Engineer: What surface does this minibinder cover on its target, an MmcQ/YjbR family DNA-binding protein from Brevundimonas?

Target: MTIEDVERYCLSLKAAVAERPFGPSLLVFKVGGKIFALLNEAEANVSFKASDIANELLREQGRARRAPYLPRGGWLNVEHLDAWHQDELNELIHWSYQRVTASLTRQARKDLGL

Starting binder: MSREELVREEFRRLAEIQEKVRRGEDPDEVERELQELIDEMLNSGALNERTFSEAMEKYQEILDEIDARRAQ

The two are predicted to dock like this:
Amino acid sequence: MTIEDVERYCLSLKAAVAERPFGPSLLVFKVGGKIFALLNEAEANVSFKASDIANELLREQGRARRAPYLPRGGWLNVEHLDAWHQDELNELIHWSYQRVTASLTRQARKDLGL
Amino acid sequence: MSREELVREEFRRLAEIQEKVRRGEDPDEVERELQELIDEMLNSGALNERTFSEAMEKYQEILDEIDARRAQ
């Protein structure tokens, strides 16, 4: 995958928006005001929430690392985007999106059409 | 509440959590509180590039103190 592929996929998710609140290099994807992915465009890596199983498995395999700014809380960081199949990485990002949307209030989900 | 007031309150709450670590409160509960606050700070829209960097440095500092307490 490329940086552009990651951005395109994140923005294809319903009600997703992108912002740069923390500086020009970090593209932050939100749904309902909550972050589900952070894309570092300068370094070509992406951070997202992952299940405990995915976190353990991917880090043990050397395919992911703890997110640089978020070492706890279930955040993974993926480098070498060109080594990832789109379906595989998109599925991981989608899980993060779903976890975040599940944490929204019932009214917030209704307002966003979720 | 103004953006500046919200940021000041968020950092005050980080300092309170750090004091709980230093008082020897349950590290699992304190870490859970820390994670909830960090998520809130990231999502609030109040942080800018500089205060984001400061918050992440404080986050790591508190995590290091929690880990040190668990090792004792």

Analyst: Its second and third helices cover two target loops, one bearing F22 and the other Y69, L70, P71 and R72, plus strand residues L26, K34 and I35. All structures and binding effects here come from computer models, not measurements.

Engineer: With the starting design as the current lead, what about Q35->N and L42->A in the binder? Q35 rests against target R72, and L42 against target F22 and L70.

Analyst: The mutant is a far poorer predicted binder, with no reliable placement on the target. Alanine may leave a hydrophobic gap, though both side chains shrink.

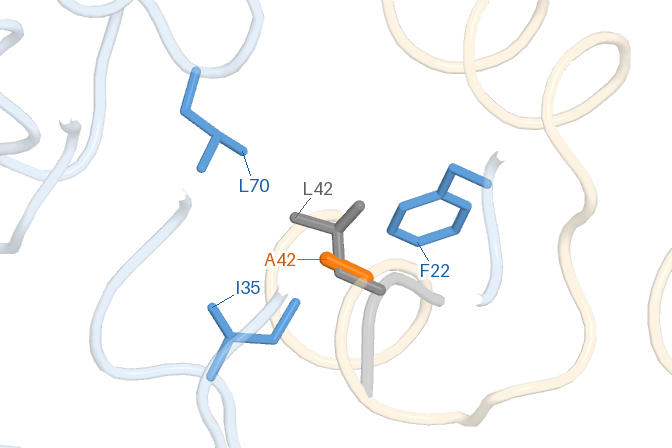
L42->A beside target F22, I35 and L70, with the old side chain gray, the new one orange and the target's residues blue. The close-ups each come from a single predicted structure, whose polar contacts are dashed; the text counts only contacts that most of the models share.

Engineer: And Q35->L with L42->R, at those same contacts?

Analyst: The modelled interaction gets much weaker, and the pose is uncertain. Arginine's charge probably suits the nonpolar patch poorly.

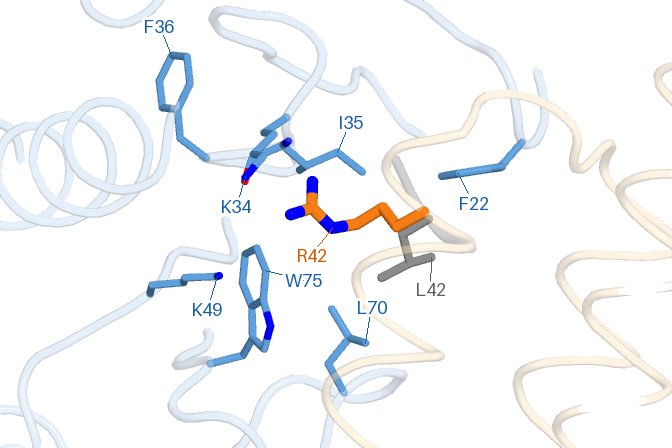
L42->R, overlaid on the lead's pose, near target F22 and L70.

Engineer: Binder N43 touches target K34 and hydrogen-bonds to the target's I35 backbone. What does N43->D do?

Analyst: Predicted binding is essentially unchanged, so the lead stays. The similarly shaped aspartate keeps both contacts, while binder Q35 shifts from target R72 to G73.

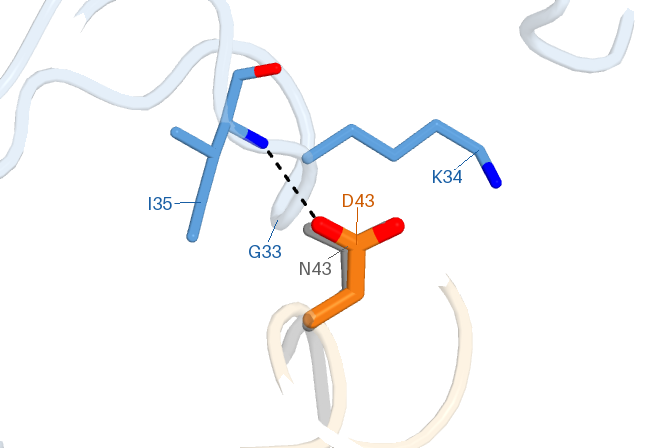
N43->D with target G33, K34 and I35.

Engineer: What of E49->F and F52->L? Both old residues touch target F22; E49 also meets G23, and F52 meets L26 and Y69.

Analyst: The pair is predicted to weaken binding greatly, leaving no dependable pose. Leucine may not fill the space that the flat ring occupies.

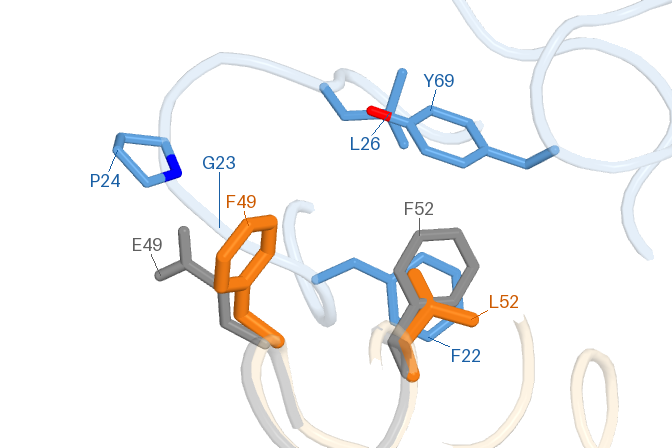
E49->F and F52->L, overlaid on the lead's pose, near target F22, L26 and Y69.

Engineer: Next come E31->Y, Q35->K and L47->F. E31 forms a salt bridge with target R72, Q35 lies against that arginine, and L47, in a binder loop, touches target F22.

Analyst: By the model, this mutant is far less likely to bind, and its placement is unresolved. Removing an acid and adding a positive charge near R72 could both hurt.

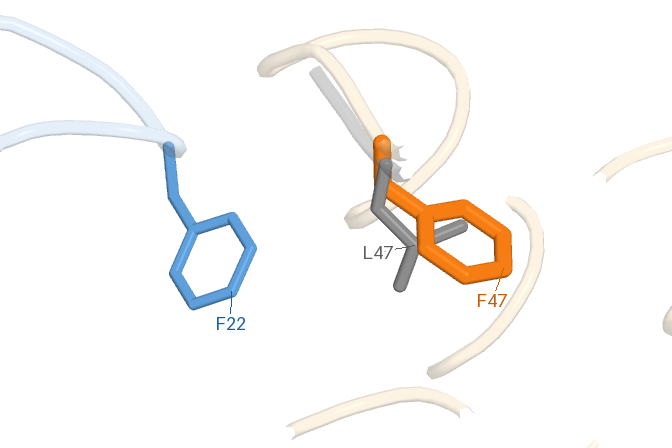
L47->F, overlaid on the lead's pose, beside target F22.

Engineer: Suppose L42->D, E49->V and F52->D, all at positions touching target F22?

Analyst: Predicted binding falls sharply, with no convincing pose. Burying aspartates against nonpolar groups would strip away their water without compensation.

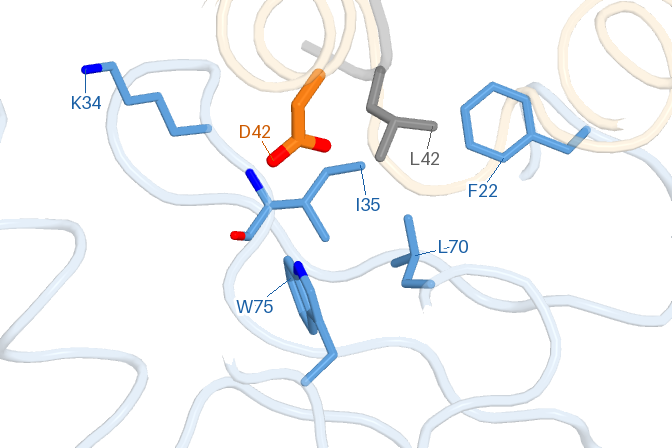
L42->D, overlaid on the lead's pose, near target F22 and L70.

Engineer: How about Q35->N, E49->F and Y59->H? Q35 meets target R72, E49 meets F22 and G23, and Y59 lies on L70 and P71.

Analyst: It is a much poorer predicted binder, without a trustworthy pose. Histidine offers less nonpolar surface, but the other changes also appear in earlier losses, so the cause is unclear.

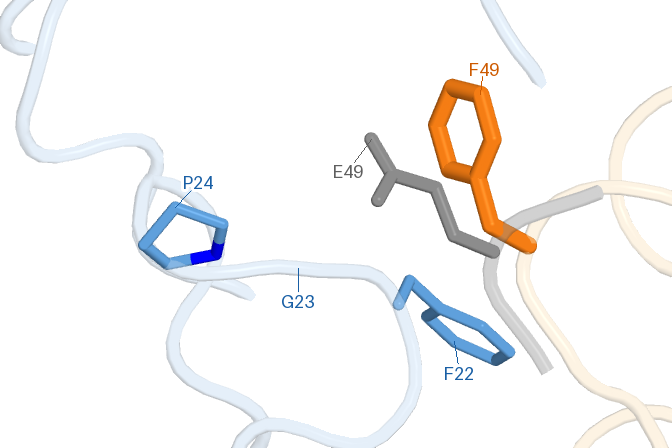
E49->F with target F22, G23 and P24.

Engineer: And Y59->M with L63->E? Y59 covers target L70 and P71, while L63 covers P71 and R72.

Analyst: The modelled interaction weakens greatly, and no clear pose emerges. Losing an aromatic ring and a leucine around that proline may outweigh any attraction between glutamate and R72.

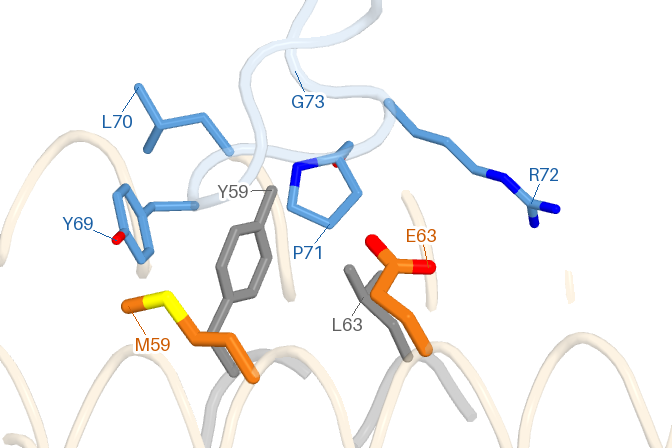
Y59->M and L63->E with target L70, P71 and R72.

Engineer: What about F52->Y alone, where the ring touches target F22, L26 and Y69?

Analyst: That is predicted to weaken binding substantially. Tyrosine keeps F22 but loses L26 and Y69. Since it adds only a hydroxyl, the site appears to demand a close, nonpolar fit.

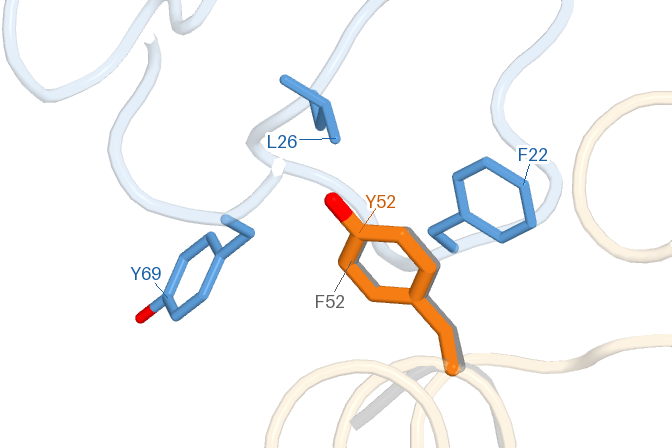
F52->Y with target F22, L26 and Y69.

Engineer: Consider Q35->Y, E49->M and D67->E. Q35 touches target R72, E49 touches F22 and G23, and D67 forms a salt bridge with R72.

Analyst: The model rates binding far less likely and cannot place the binder confidently. Glutamate preserves the charge at 67, but its length or either other change could spoil the fit.

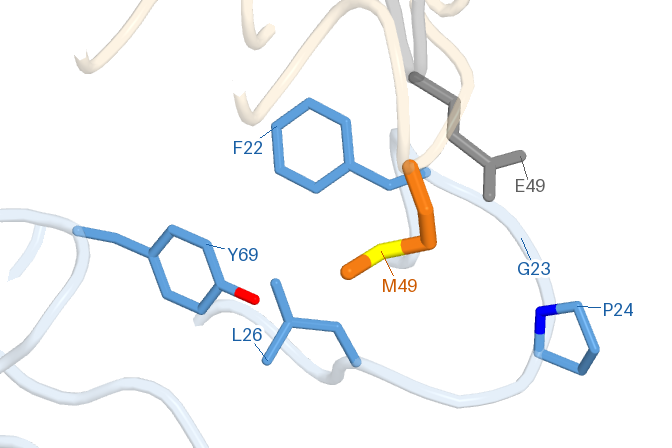
E49->M with target F22, G23 and P24.

Engineer: Then Q35->D, beside target R72, with F52->M, against target F22, L26 and Y69?

Analyst: A far poorer predicted binder results, its pose uncertain. Flexible methionine may be a weak substitute for the ring, though aspartate could contribute too.

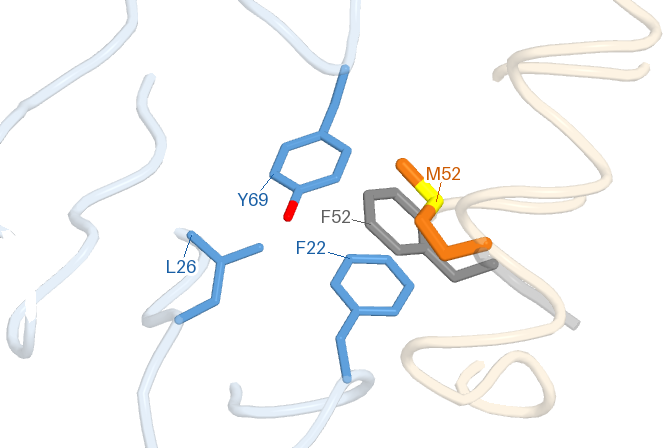
F52->M with target F22, L26 and Y69.

Engineer: What happens with L42->M, F52->Y and Y59->A? Together, the old residues cover target F22, L26, Y69, L70 and P71.

Analyst: The modelled interaction is much weaker and lacks a settled pose. F52->Y is already costly alone, and alanine probably uncovers L70 and P71.

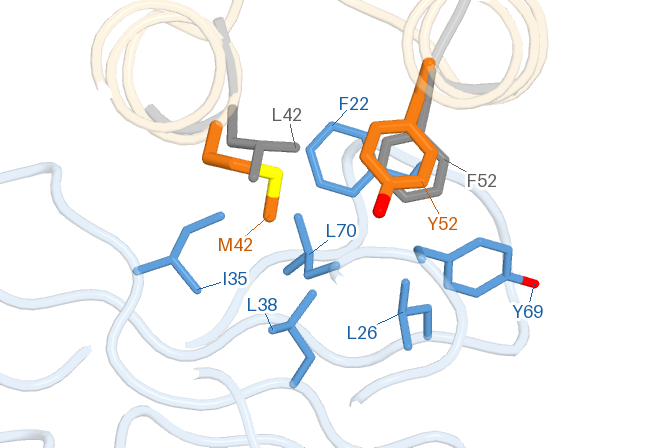
F52->Y and L42->M, overlaid on the lead's pose, near target F22, Y69 and L70.

Engineer: And E16->A with D39->Y? E16, on the binder's first helix, has no consistent target contact, and D39 only grazes target K49.

Analyst: This mutant is a better predicted binder and becomes the current lead, carrying both changes forward. Y39 rests on target W75 and hydrogen-bonds to the I35 backbone. Binder Q35 gains a hydrogen bond to target R72's backbone, and binder N43's backbone gains one to target K30. A16 stays off the interface, so tyrosine's reach is the likelier explanation, though it isn't isolated.

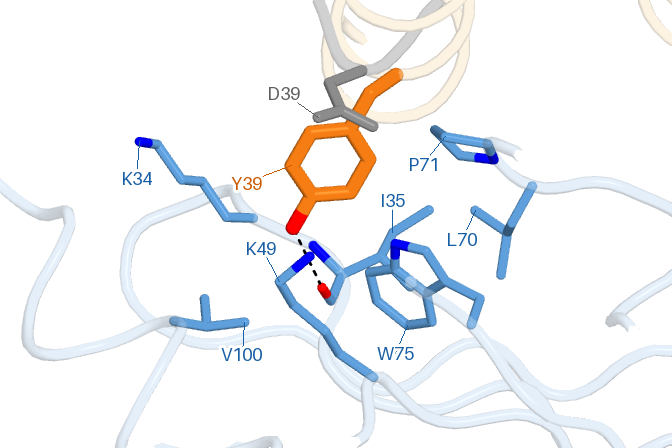
D39->Y with target I35, K49 and W75.

Engineer: Binder M56 leans on target Y69. How does M56->V fare?

Analyst: It is predicted to strengthen binding and joins the current lead. Valine keeps the Y69 contact, and binder Y39 now reaches target P71. A compact side chain may let the surfaces settle closer.

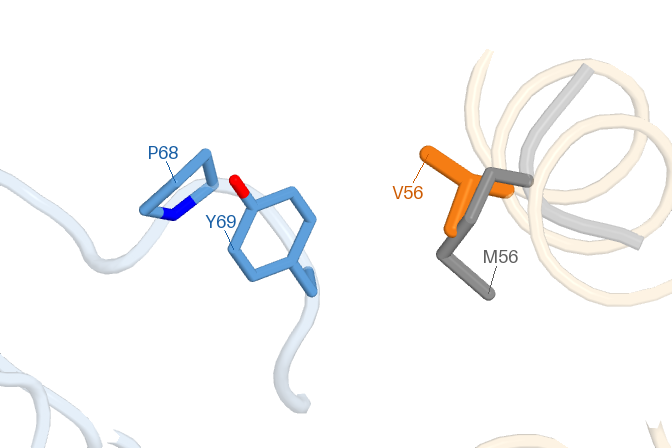
M56->V with target P68 and Y69.

Engineer: What about Q35->V, N43->D and E49->Q? Q35 now touches target P71 and R72 and bonds to R72's backbone. N43 engages target K30, K34 and I35, and E49 meets F22 and G23.

Analyst: The modelled interaction gets far weaker. D43 and Q49 retain the old contacts, but valine cannot form the side-chain hydrogen bond and only brushes R72 and G73. Binder Y39 shifts from target I35 and P71 to L70 and G73, suggesting a disturbed fit.

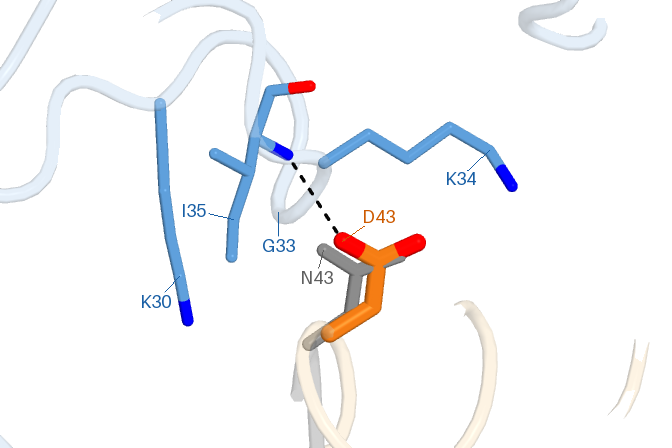
N43->D with target K30, K34 and I35.

Engineer: And just N43->D and E49->Q, from those same contacts?

Analyst: Again, binding is much less likely by the model, so valine isn't needed for a loss. D43 loses target K30 and Q49 loses G23, although binder Y59 gains a bond to target L70's backbone. Because N43->D was neutral in the starting design, suspicion falls on E49->Q.

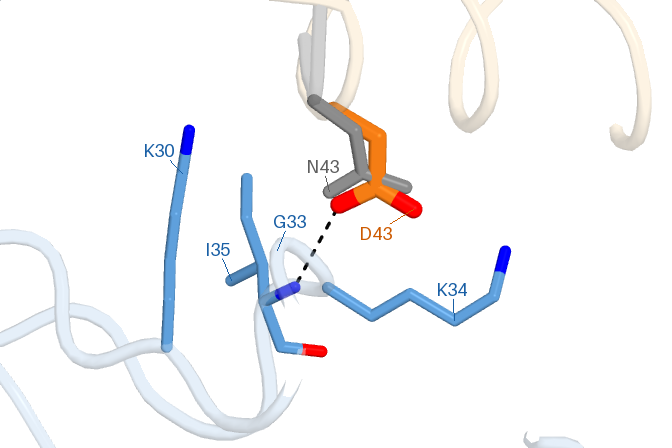
N43->D beside target K30, G33, K34 and I35.

Engineer: What if that pair comes with Q60->K? Binder Q60 has no lasting target contact.

Analyst: It is a far poorer predicted binder than the current lead. K60 touches target P71 and bonds to P68's backbone, and D43 and Q49 keep the lead's contacts. However, binder I38 loses target P71, and binder Y39 and Y59 lose bonds to the target's I35 and R72 backbones. E49's charge may matter, but its contacts don't show why.

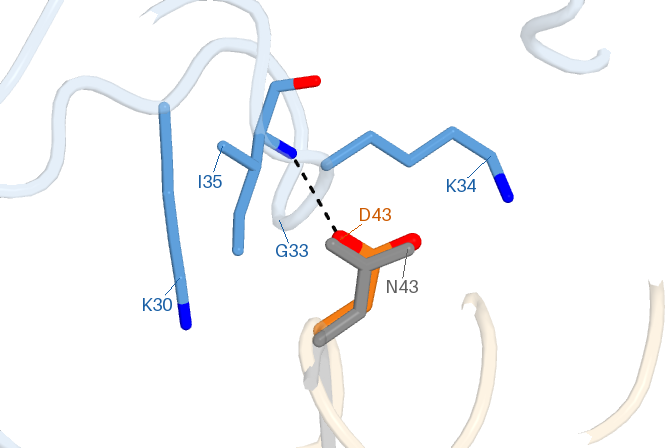
N43->D near target K30, K34 and I35.

Engineer: How about E31->Y, L42->K and L63->I? E31 pairs with target R72, L42 covers F22 and L70, and L63 touches R72.

Analyst: These are predicted to weaken binding severely, with no credible pose. Plausible causes are the removed salt bridge and a charge on the hydrophobic patch.

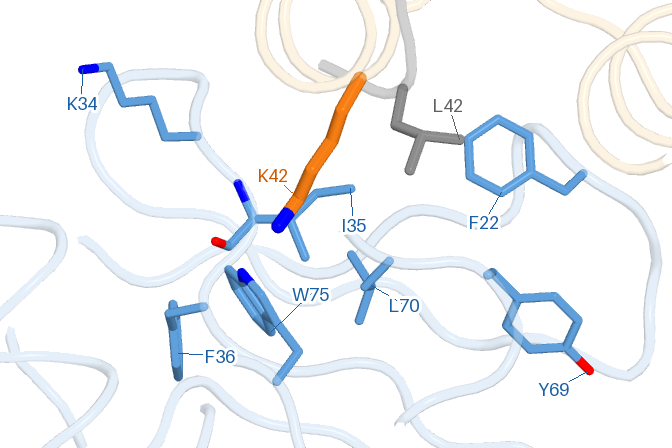
L42->K, overlaid on the lead's pose, near target F22 and L70.

Engineer: And Y39->E, N43->D and Q60->K? Y39 touches target P71 and W75 and bonds to the I35 backbone. N43 engages target K30, K34 and I35, while Q60 has no regular partner.

Analyst: The modelled interaction gets stronger, making this the current lead. E39 forms a salt bridge with target K49 and both touches and hydrogen-bonds to W75, perhaps because it reaches farther than the original aspartate. D43 keeps its contacts, K60 engages target P71 and P68's backbone, and binder I38 and Y59 gain target L70. No single change can claim the gain.

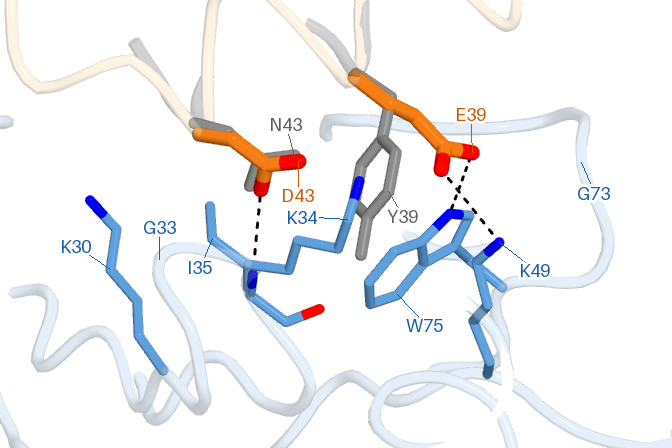
Y39->E and N43->D with target K30, K34, I35, K49 and W75.

Engineer: Which design is best overall?

Analyst: That one, with E16->A, D39->E, N43->D, M56->V and Q60->K relative to the start. It is a far better predicted binder, with a confidently modelled interface.

Final binder: MSREELVREEFRRLAAIQEKVRRGEDPDEVERELQELIEEMLDSGALNERTFSEAVEKYKEILDEIDARRAQ

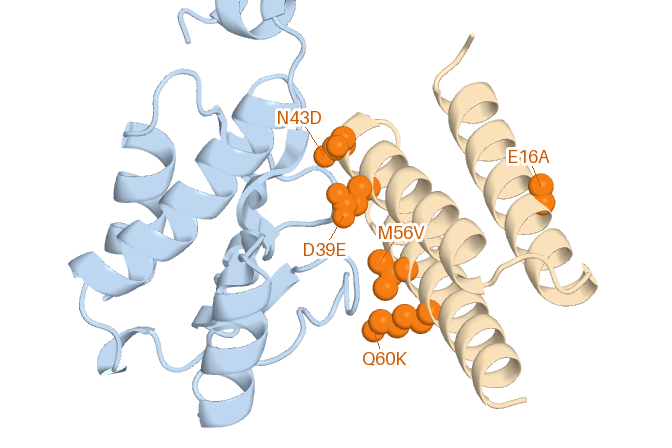
The final complex, target pale blue and binder pale orange, with side chains that differ from the start as orange spheres.

Engineer: So what does this target want?

Analyst: The predictions favor nonpolar cover over target F22, L26, Y69, L70 and P71, supplied by binder I38, L42, L47, F52, a compact V56 and an aromatic Y59. Around target R72, they favor acidic E31 and D67, hydrogen-bonding Q35 and hydrophobic L63. At the edges, binder E39 suits target K49 and W75, position 43 accepts asparagine or aspartate, and K60 reaches the target's P68 backbone.

They disfavor even an added hydroxyl on F52. Charges at binder position 42 and replacements of binder Q35, E49 or Y59 also look best avoided, though that evidence comes only from combined changes.